Interviewer: How does a nanobody grip a surface where hydrophobic patches lie among charged side chains? That is the problem at this largely helical site on bacterial dephospho-CoA kinase.

The target is: MPKIGLTGNFGMGKSTVLRLFRKLGAHTFDCDNIVRNLLKNPGIIQQLSRMLGEEILLRRRGKSMINKKRMAEIIFSHPAKRKAVEKIIHPAVVQQIEAAESELVRKNPCPLIVFEVPLLFEAGLENRFDTIITVFTTRERSSKRLLEKGFTPEEIKNRMRAQMPVYRKKELSDFVIDNSGDLRTTELQVRKIVAALSSC

The starting nanobody is: EVQLVESGGGLVQAGGSLRLSCAASGFTIGSSFIYWYRQAPGKEREWVAAINTGGSTYYADSVKGRFTISRDNSKNTVYLQMNSLKPEDTAVYYCNVVDVSLVPPNIQYWGQGTQVTVSS

The two are predicted to dock like this:
């Protein structure tokens, strides 16, 4: 079963493209959402609070939740703690993905599965995928979209600097989706890719 | 404490070479996305080269073939070997690290910068 990774820089419309893939019968994994859901697990919360201290917790209506920003600050400053967190989170993410893939293959021996991986190249994950798709739009359109969502120009600049330039991602990808036009134009590109990748 | 210290800048004749170092402490350099930016007077910061957690390297077109980024995990240091230097390469060079952990937000750290001056 081919593994498909979908990436693109901040504000370039990956979620729109993923919705179009789902509309056309693909199953999608949102790796950030998988982690968010794991961080809601009481056992995971307990393990993390034991390792990092109770300052990573927020309480609301008697429930403990992870303060993700505070946890990120702590693990960035403490390499040993970061490795300990990764030892808990990474295997759980992998297990959840493998279990879901096994169920999909049981129902359809050649399912189309797309993984959203925003930092695919930055994290060195390119060899984990048989096919890589980059979604892009113009700097003008992505900046406008992000400003309308309430990001400041400085926040946009800093987030963009944290990612490899999209032109390099385009060169390294098997497919590129130009999300600079209207939704129909984007959908036609997704349709062509789905047709190209459907091998059963 | 997380710290990035750039060194190795200086004055060099056109056609010469310099090797910049970015020494890191407080995190494991091999588990992060690391890149060099440069900023010439009056200009925006411009991306130069990057090395990802897997060791893959990437370069801006303006420096490809002349610059080489590398990493020494035993010294927790990233290098930028700059050959065939041109006056246009004159800038302050900054090292940046991006934590690519699974827990957003992904934190960035900048070094102080090191001056490179290429005389004609």
């Amino acid at each position: 079963m081919p593994k498909i990774g979908l990436t693109g820089n901040f504000g370039m419309g990956k979620s729109t493209v993923l919705r179009l893939f789902r509309k056309l019968g693909a199953h999608t994994f949102d790796c950030d959402n998988i982690v968010r859901n794991l961080l809601k697990n009481p056992g995971i919360i307990q393990q993390l609070s034991r390792m990092l201290g109770e300052e990573i917790l927020l309480r609301r209506r008697g429930k403990s939740m992870i303060n993700k920003k505070r946890m990120a600050e702590i693990i960035f400053s403490h390499p040993a703690k970061r490795k300990a967190v990764e030892k808990i989170i990474h295997p759980a993410v992998v297990q959840q993905i493998e279990a879901a893939e096994s169920e999909l293959v049981r129902k359809n021996p050649c399912p189309l599965i797309v993984f959203e991986v925003p930092l695919l190249f930055e994290a060195g994950l390119e060899n984990r995928f048989d096919t890589i798709i980059t979604v892009f739009t113009t700097r003008e359109r992505s900046s406008k979209r992000l400003l309308e969502k309430g990001f400041t120009p400085e926040e946009i600049k800093n987030r963009m600097r944290a990612q490899m330039p999209v032109y390099r991602k385009k060169e390294l990808s098997d497919f590129v989706i130009d999300n600079s036009g209207d939704l129909r134009t984007t959908e036609l590109q997704v349709r062509k890719i789905v047709a190209a990748l459907s091998s059963c | 404490e997380v710290q990035l210290v750039e060194s190795g800048g200086g004055l060099v004749q056109a056609g010469g070479s310099l090797r910049l170092s970015c020494a890191a402490s407080g995190f494991t350099i091999g588990s992060s996305f690391i890149y060099w930016y440069r900023q010439a007077p009056g200009k925006e910061r411009e991306w130069v080269a990057a090395i990802n957690t897997g060791g893959s390297t990437y370069y801006a077109d303006s420096v490809k073939g002349r610059f080489t980024i590398s990493r020494d995990n035993s010294k927790n240091t990233v290098y930028l070997q700059m050959n065939s230097l041109k006056p246009e390469d004159t800038a302050v060079y900054y090292c940046n690290v991006v934590d690519v952990s699974l827990v957003p937000p992904n934190i960035q750290y900048w070094g102080q910068g090191t001056q490179v001056t290429v005389s004609s």

Designer: It has to cover the patches while accommodating the charges. Every structure here, and every gain, loss or tie, is a computed estimate rather than a measurement. Numbering runs sequentially along each chain, without an antibody scheme.

Interviewer: What does Ser101→Phe do in the binder's CDR3?

Designer: It ranks better and becomes the working design. Serine only grazes the target's Ile75 and Glu86, whereas phenylalanine rests against both, plus Arg82 and Val85. The ring probably fills space that serine leaves empty.

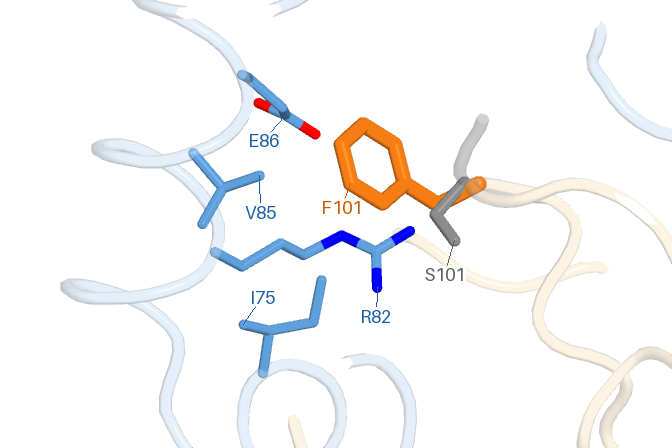
Ser101→Phe, with the old side chain gray, the new one orange, and target Ile75, Arg82, Val85 and Glu86 blue. These views use one predicted model apiece and draw its polar contacts as dashes; the description keeps to bonds found in a majority of the models.

Interviewer: And Phe101→Arg at the same position?

Designer: That mutant ranks far worse, so phenylalanine stays. The ring's packing disappears, and a positive charge sits near target Arg82, where repulsion is likely.

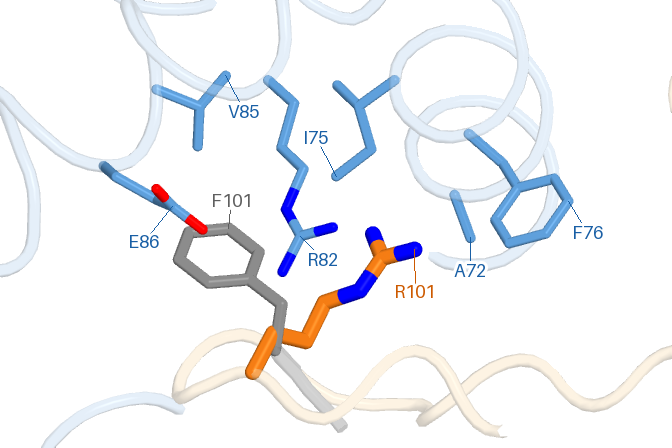
Phe101→Arg among target Ile75, Arg82, Val85 and Glu86.

Interviewer: What about Ser32→Tyr in CDR1, with Thr53→Ile and Tyr59→Glu in CDR2?

Designer: The predicted effect is positive, and all three carry forward. Serine hardly reaches target Phe76, but tyrosine lies against Phe76 and Arg82, hydrogen-bonding to the former's backbone and to the latter. Binder Ile53 still touches target Ala123 but loses a hydrogen bond to it, and Glu59 loses a backbone bond to target Arg168. Tyr32 looks the likeliest contributor, though this mutant doesn't isolate it.

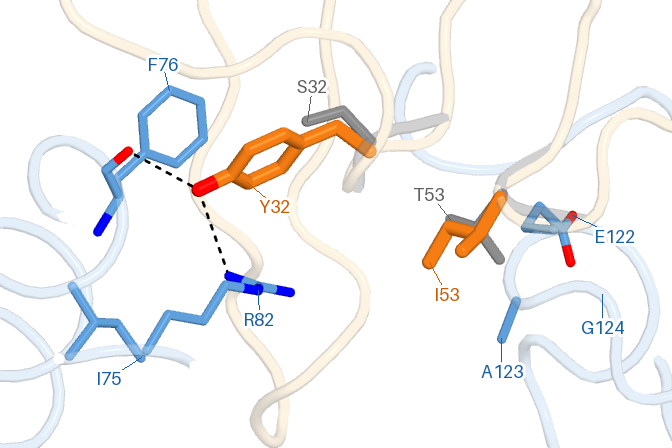
Ser32→Tyr and Thr53→Ile beside target Phe76, Arg82 and Ala123.

Interviewer: How does Pro104→Lys fare in CDR3?

Designer: It comes out far behind in the prediction. Proline makes little contact, while lysine forms a salt bridge with target Asp32 and meets Pro118. Yet the binder's Val103 loses target Val35 and Arg36. Proline may hold the loop in a shape worth more than the new charge pair.

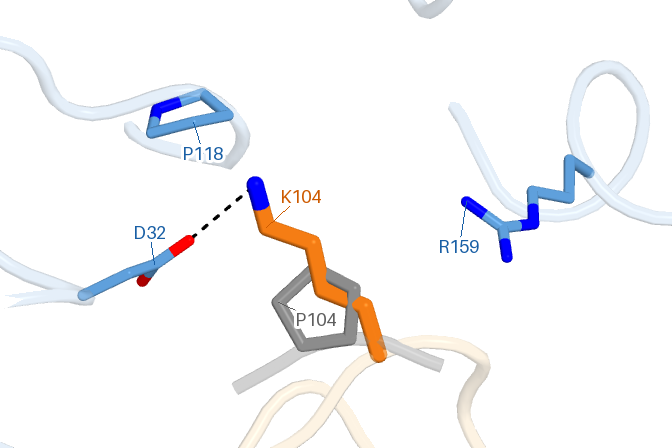
Pro104→Lys near target Asp32, Pro118 and Arg159.

Interviewer: And next door, Pro105→Leu?

Designer: The ranking is about level, so proline remains. It only skims target Arg159, whereas leucine reaches Leu119, Arg159, Ala162 and Gln163. However, binder Val103 loses its hold on target Asp32, Val35 and Arg36, so gains and losses may cancel.

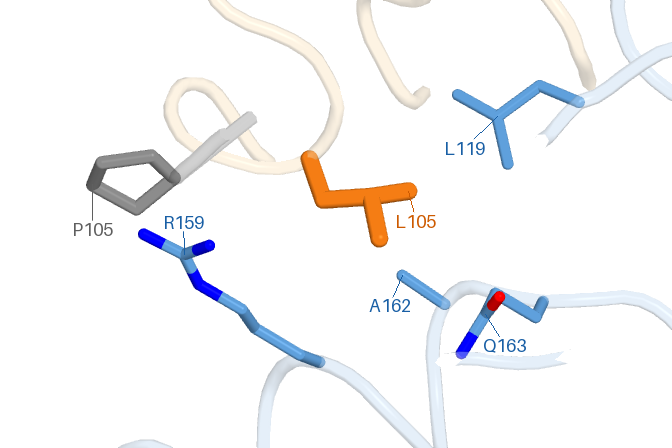
Pro105→Leu, with the old binder laid onto the new pose, near target Leu119, Arg159, Ala162 and Gln163.

Interviewer: What happens with Gln108→Glu, further along CDR3?

Designer: It is expected to hurt. Glutamine hydrogen-bonds to the backbone of target Asn158 and leans on Ala162, and glutamate keeps neither contact. Although similar in shape, a carboxylate cannot donate a hydrogen bond as an amide can, which may explain the decline.

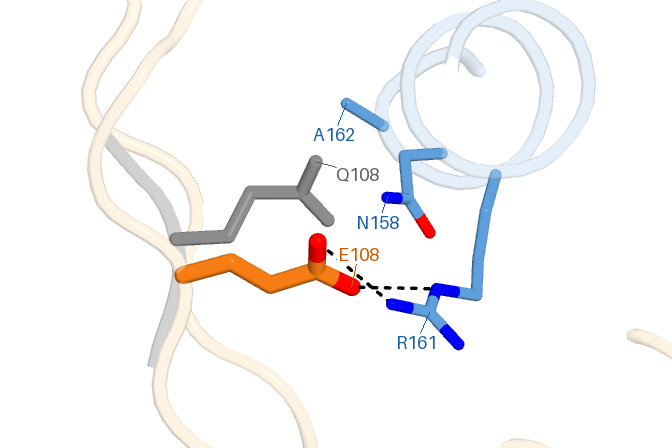
Gln108→Glu beside target Asn158, Arg161 and Ala162.

Interviewer: Suppose Tyr58→Ser in CDR2 comes with Asp99→Gln and Pro105→Lys in CDR3?

Designer: The combination ranks far worse. In the working design, Tyr58 hydrogen-bonds to target Glu126 and covers Met164 and Leu172, while the binder's Asp99 touches target Phe76 and forms a salt bridge with Arg82. The mutant cannot be placed reliably on the target, so its contacts are unknown and no single mutation takes the blame.

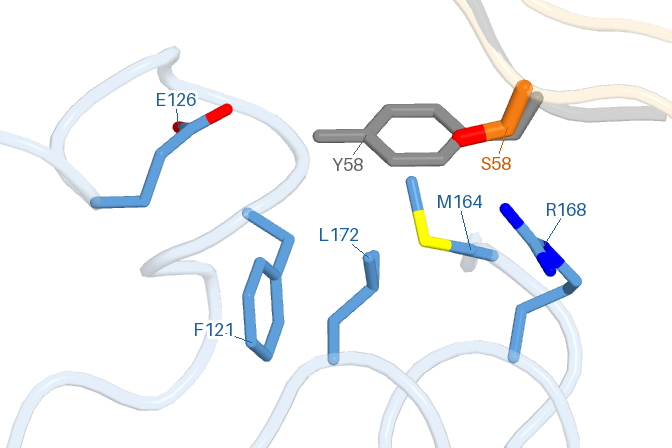
Tyr58→Ser with target Glu126, Met164 and Leu172.

Interviewer: What does Phe33→Ile do in CDR1?

Designer: It comes out ahead in the prediction and joins the working design. Isoleucine keeps the contact with target Glu122 and adds Met164, suggesting that a compact, branched side chain fits better than the ring. Elsewhere, binder Asp61 regains a salt bridge with target Arg168.

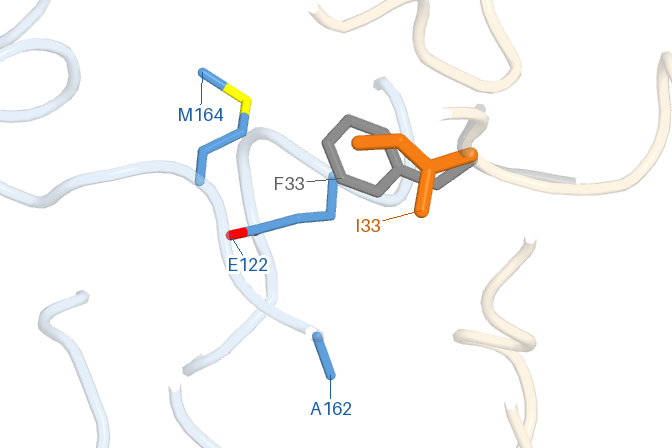
Phe33→Ile near target Glu122, Ala162 and Met164.

Interviewer: How about Tyr58→Leu on its own?

Designer: The predicted effect is strongly negative. Leucine still meets target Met164 and Arg168, but loses Leu172 and the hydrogen bond to Glu126. This spot seems to need tyrosine's reach and hydroxyl as well as its hydrophobic surface.

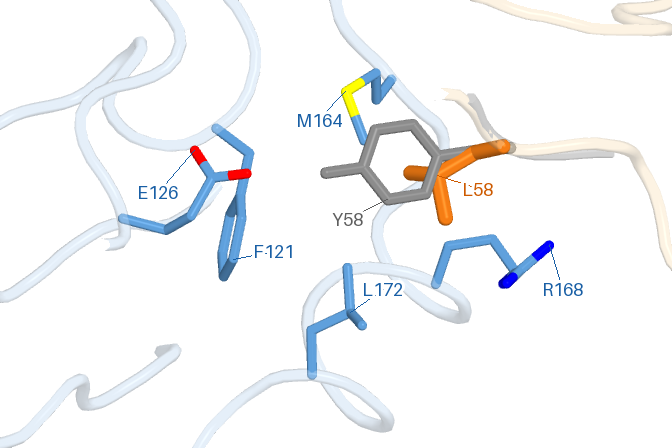
Tyr58→Leu among target Glu126, Met164, Arg168 and Leu172.

Interviewer: And Tyr109→Ile in CDR3?

Designer: It ranks about the same, and tyrosine is kept. Either side chain sits against target Phe76, so this contact apparently doesn't require an aromatic ring.

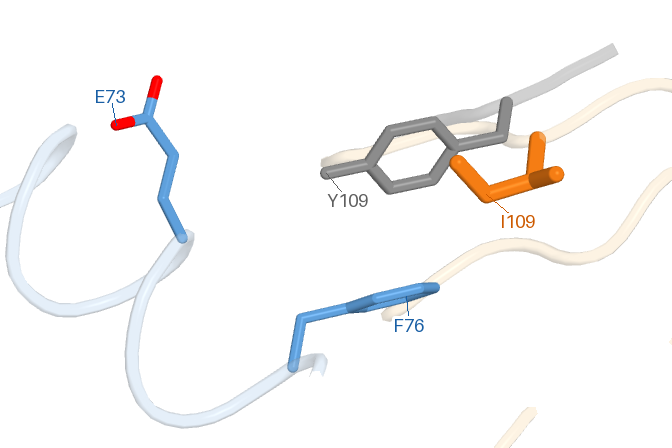
Tyr109→Ile beside target Glu73 and Phe76.

Interviewer: What comes of combining Ile33→Ser, Tyr58→Ile and Phe101→Glu, one in each CDR?

Designer: That mutant falls far behind, with no trustworthy predicted arrangement. It replaces side chains that cover target Glu122, Met164 and the patch around Ile75 and Val85. Lost packing is a plausible cause, but the three effects cannot be separated.

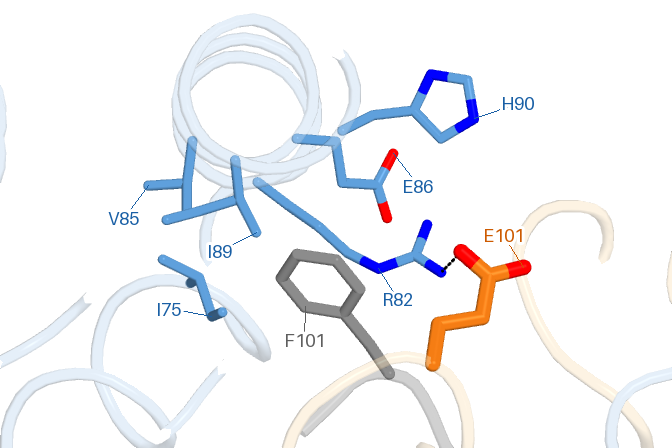
Phe101→Glu with target Ile75, Arg82, Val85, Glu86 and His90.

Interviewer: What about Tyr32→Asp with two reversions, Ile33→Phe and Ile53→Thr?

Designer: Together they are expected to hurt badly. Binder Asp32 makes a salt bridge with target Arg82 but gives up tyrosine's contacts with Phe76. Binder Phe33 loses target Met164, while Thr53 recovers its bond to the backbone of target Ala123. The new polar contacts apparently cannot repay the losses.

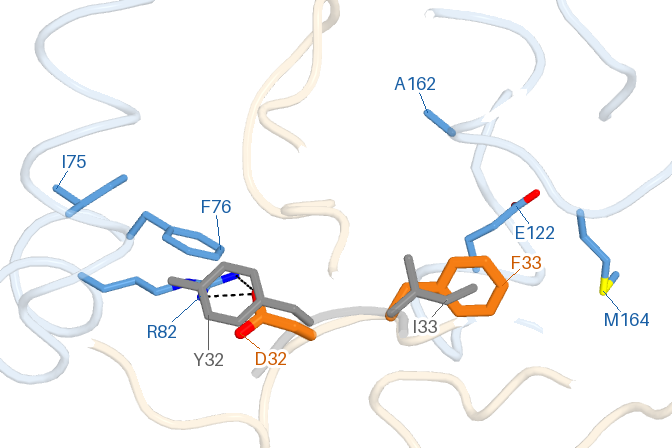
Tyr32→Asp and Ile33→Phe near target Phe76, Arg82, Glu122 and Met164.

Interviewer: How does Asn52→Phe do in CDR2?

Designer: It ranks far worse. Asparagine hydrogen-bonds to target Glu126 and the backbone of Phe121. Phenylalanine can make neither bond, though it touches Glu122 and Met164. The binder's Ile33 and Tyr35 also lose contacts with target Met164, as if the ring crowds them.

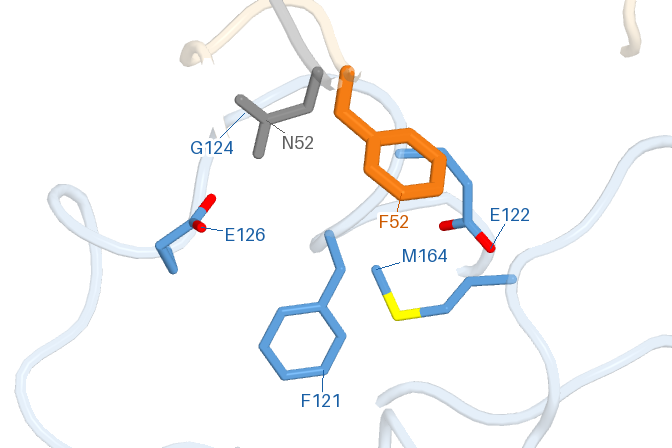
Asn52→Phe among target Phe121, Glu122, Glu126 and Met164.

Interviewer: And Ile33→His in CDR1?

Designer: The predicted effect is negative. Histidine keeps both target partners, Glu122 and Met164, and even adds a hydrogen bond to the Glu122 backbone, so the contacts don't explain the result. With phenylalanine also behind isoleucine, rings may simply fit less well here.

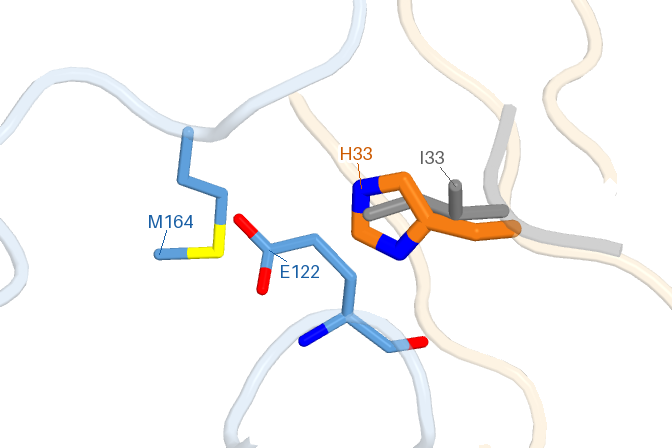
Ile33→His beside target Glu122 and Met164.

Interviewer: What if Tyr32→Asp and Ile53→Thr accompany Phe101→Gly?

Designer: That mutant comes out behind in the prediction. Glycine gives up the ring's packing and merely brushes target Glu86. The binder shifts, with its Asp32 pairing with target Lys83 in place of tyrosine's contacts at Phe76 and Arg82, and its Thr53 bonding to target Ala123. The movement makes individual effects hard to judge.

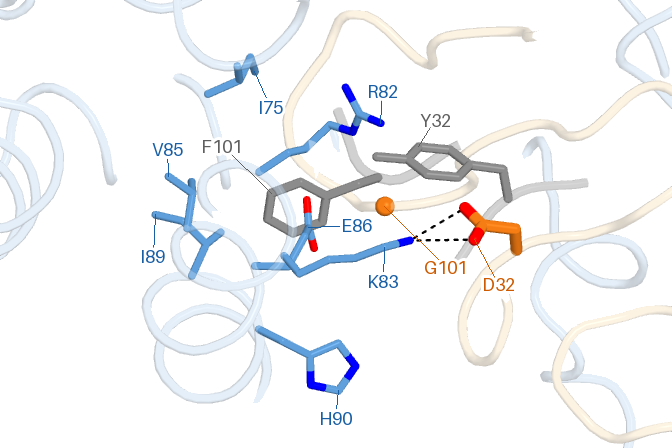
Phe101→Gly and Tyr32→Asp near target Ile75, Arg82, Lys83 and Glu86.

Interviewer: What does Ile53→Thr do alone?

Designer: The predicted effect is roughly neutral, so isoleucine stays. Packing against target Ala123 is exchanged for a hydrogen bond to its backbone. This suggests that the other mutations drive the declines in both triple mutants containing Ile53→Thr.

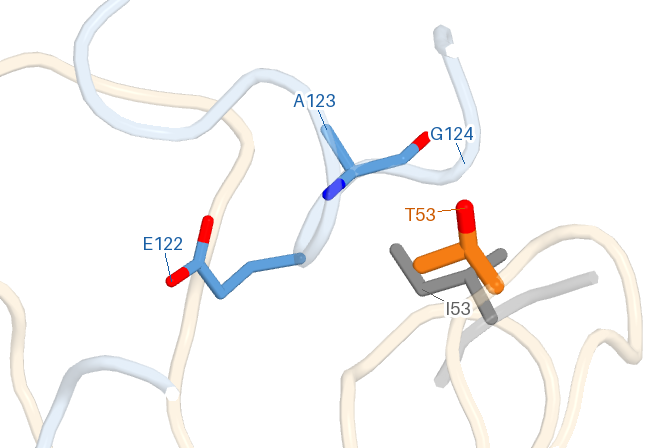
Ile53→Thr beside target Glu122, Ala123 and Gly124.

Interviewer: Which design ranks best overall?

Designer: The one carrying Ser32→Tyr, Phe33→Ile, Thr53→Ile, Tyr59→Glu and Ser101→Phe. It ranks far better than the start, and its interface is predicted with confidence.

Its sequence is: EVQLVESGGGLVQAGGSLRLSCAASGFTIGSYIIYWYRQAPGKEREWVAAINIGGSTYEADSVKGRFTISRDNSKNTVYLQMNSLKPEDTAVYYCNVVDVFLVPPNIQYWGQGTQVTVSS

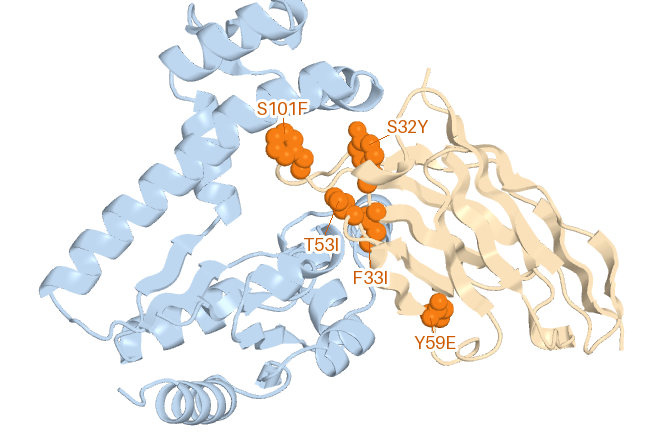
The final complex, with the target pale blue, the binder pale orange, and side chains that differ from the start as orange spheres.

Interviewer: So what does this target want from a binder?

Designer: The predictions favor a large hydrophobic ring at binder position 101, against target Ile75 and Val85, and a branched aliphatic side chain at binder position 33, against target Met164. They favor tyrosine, which both packs and hydrogen-bonds, at binder position 58 and probably 32, though the latter never changes alone. They also favor keeping the binder's amides, Asn52 and Gln108, and its Pro104. Positions 53, 105 and 109 each tolerate an alternative.

They disfavor a positive charge at position 101 beside target Arg82, a bulky ring at binder position 52, and giving up hydrogen bonds to target Glu126. An added salt bridge or hydrogen bond is no guarantee of better predicted binding, especially when existing packing is lost.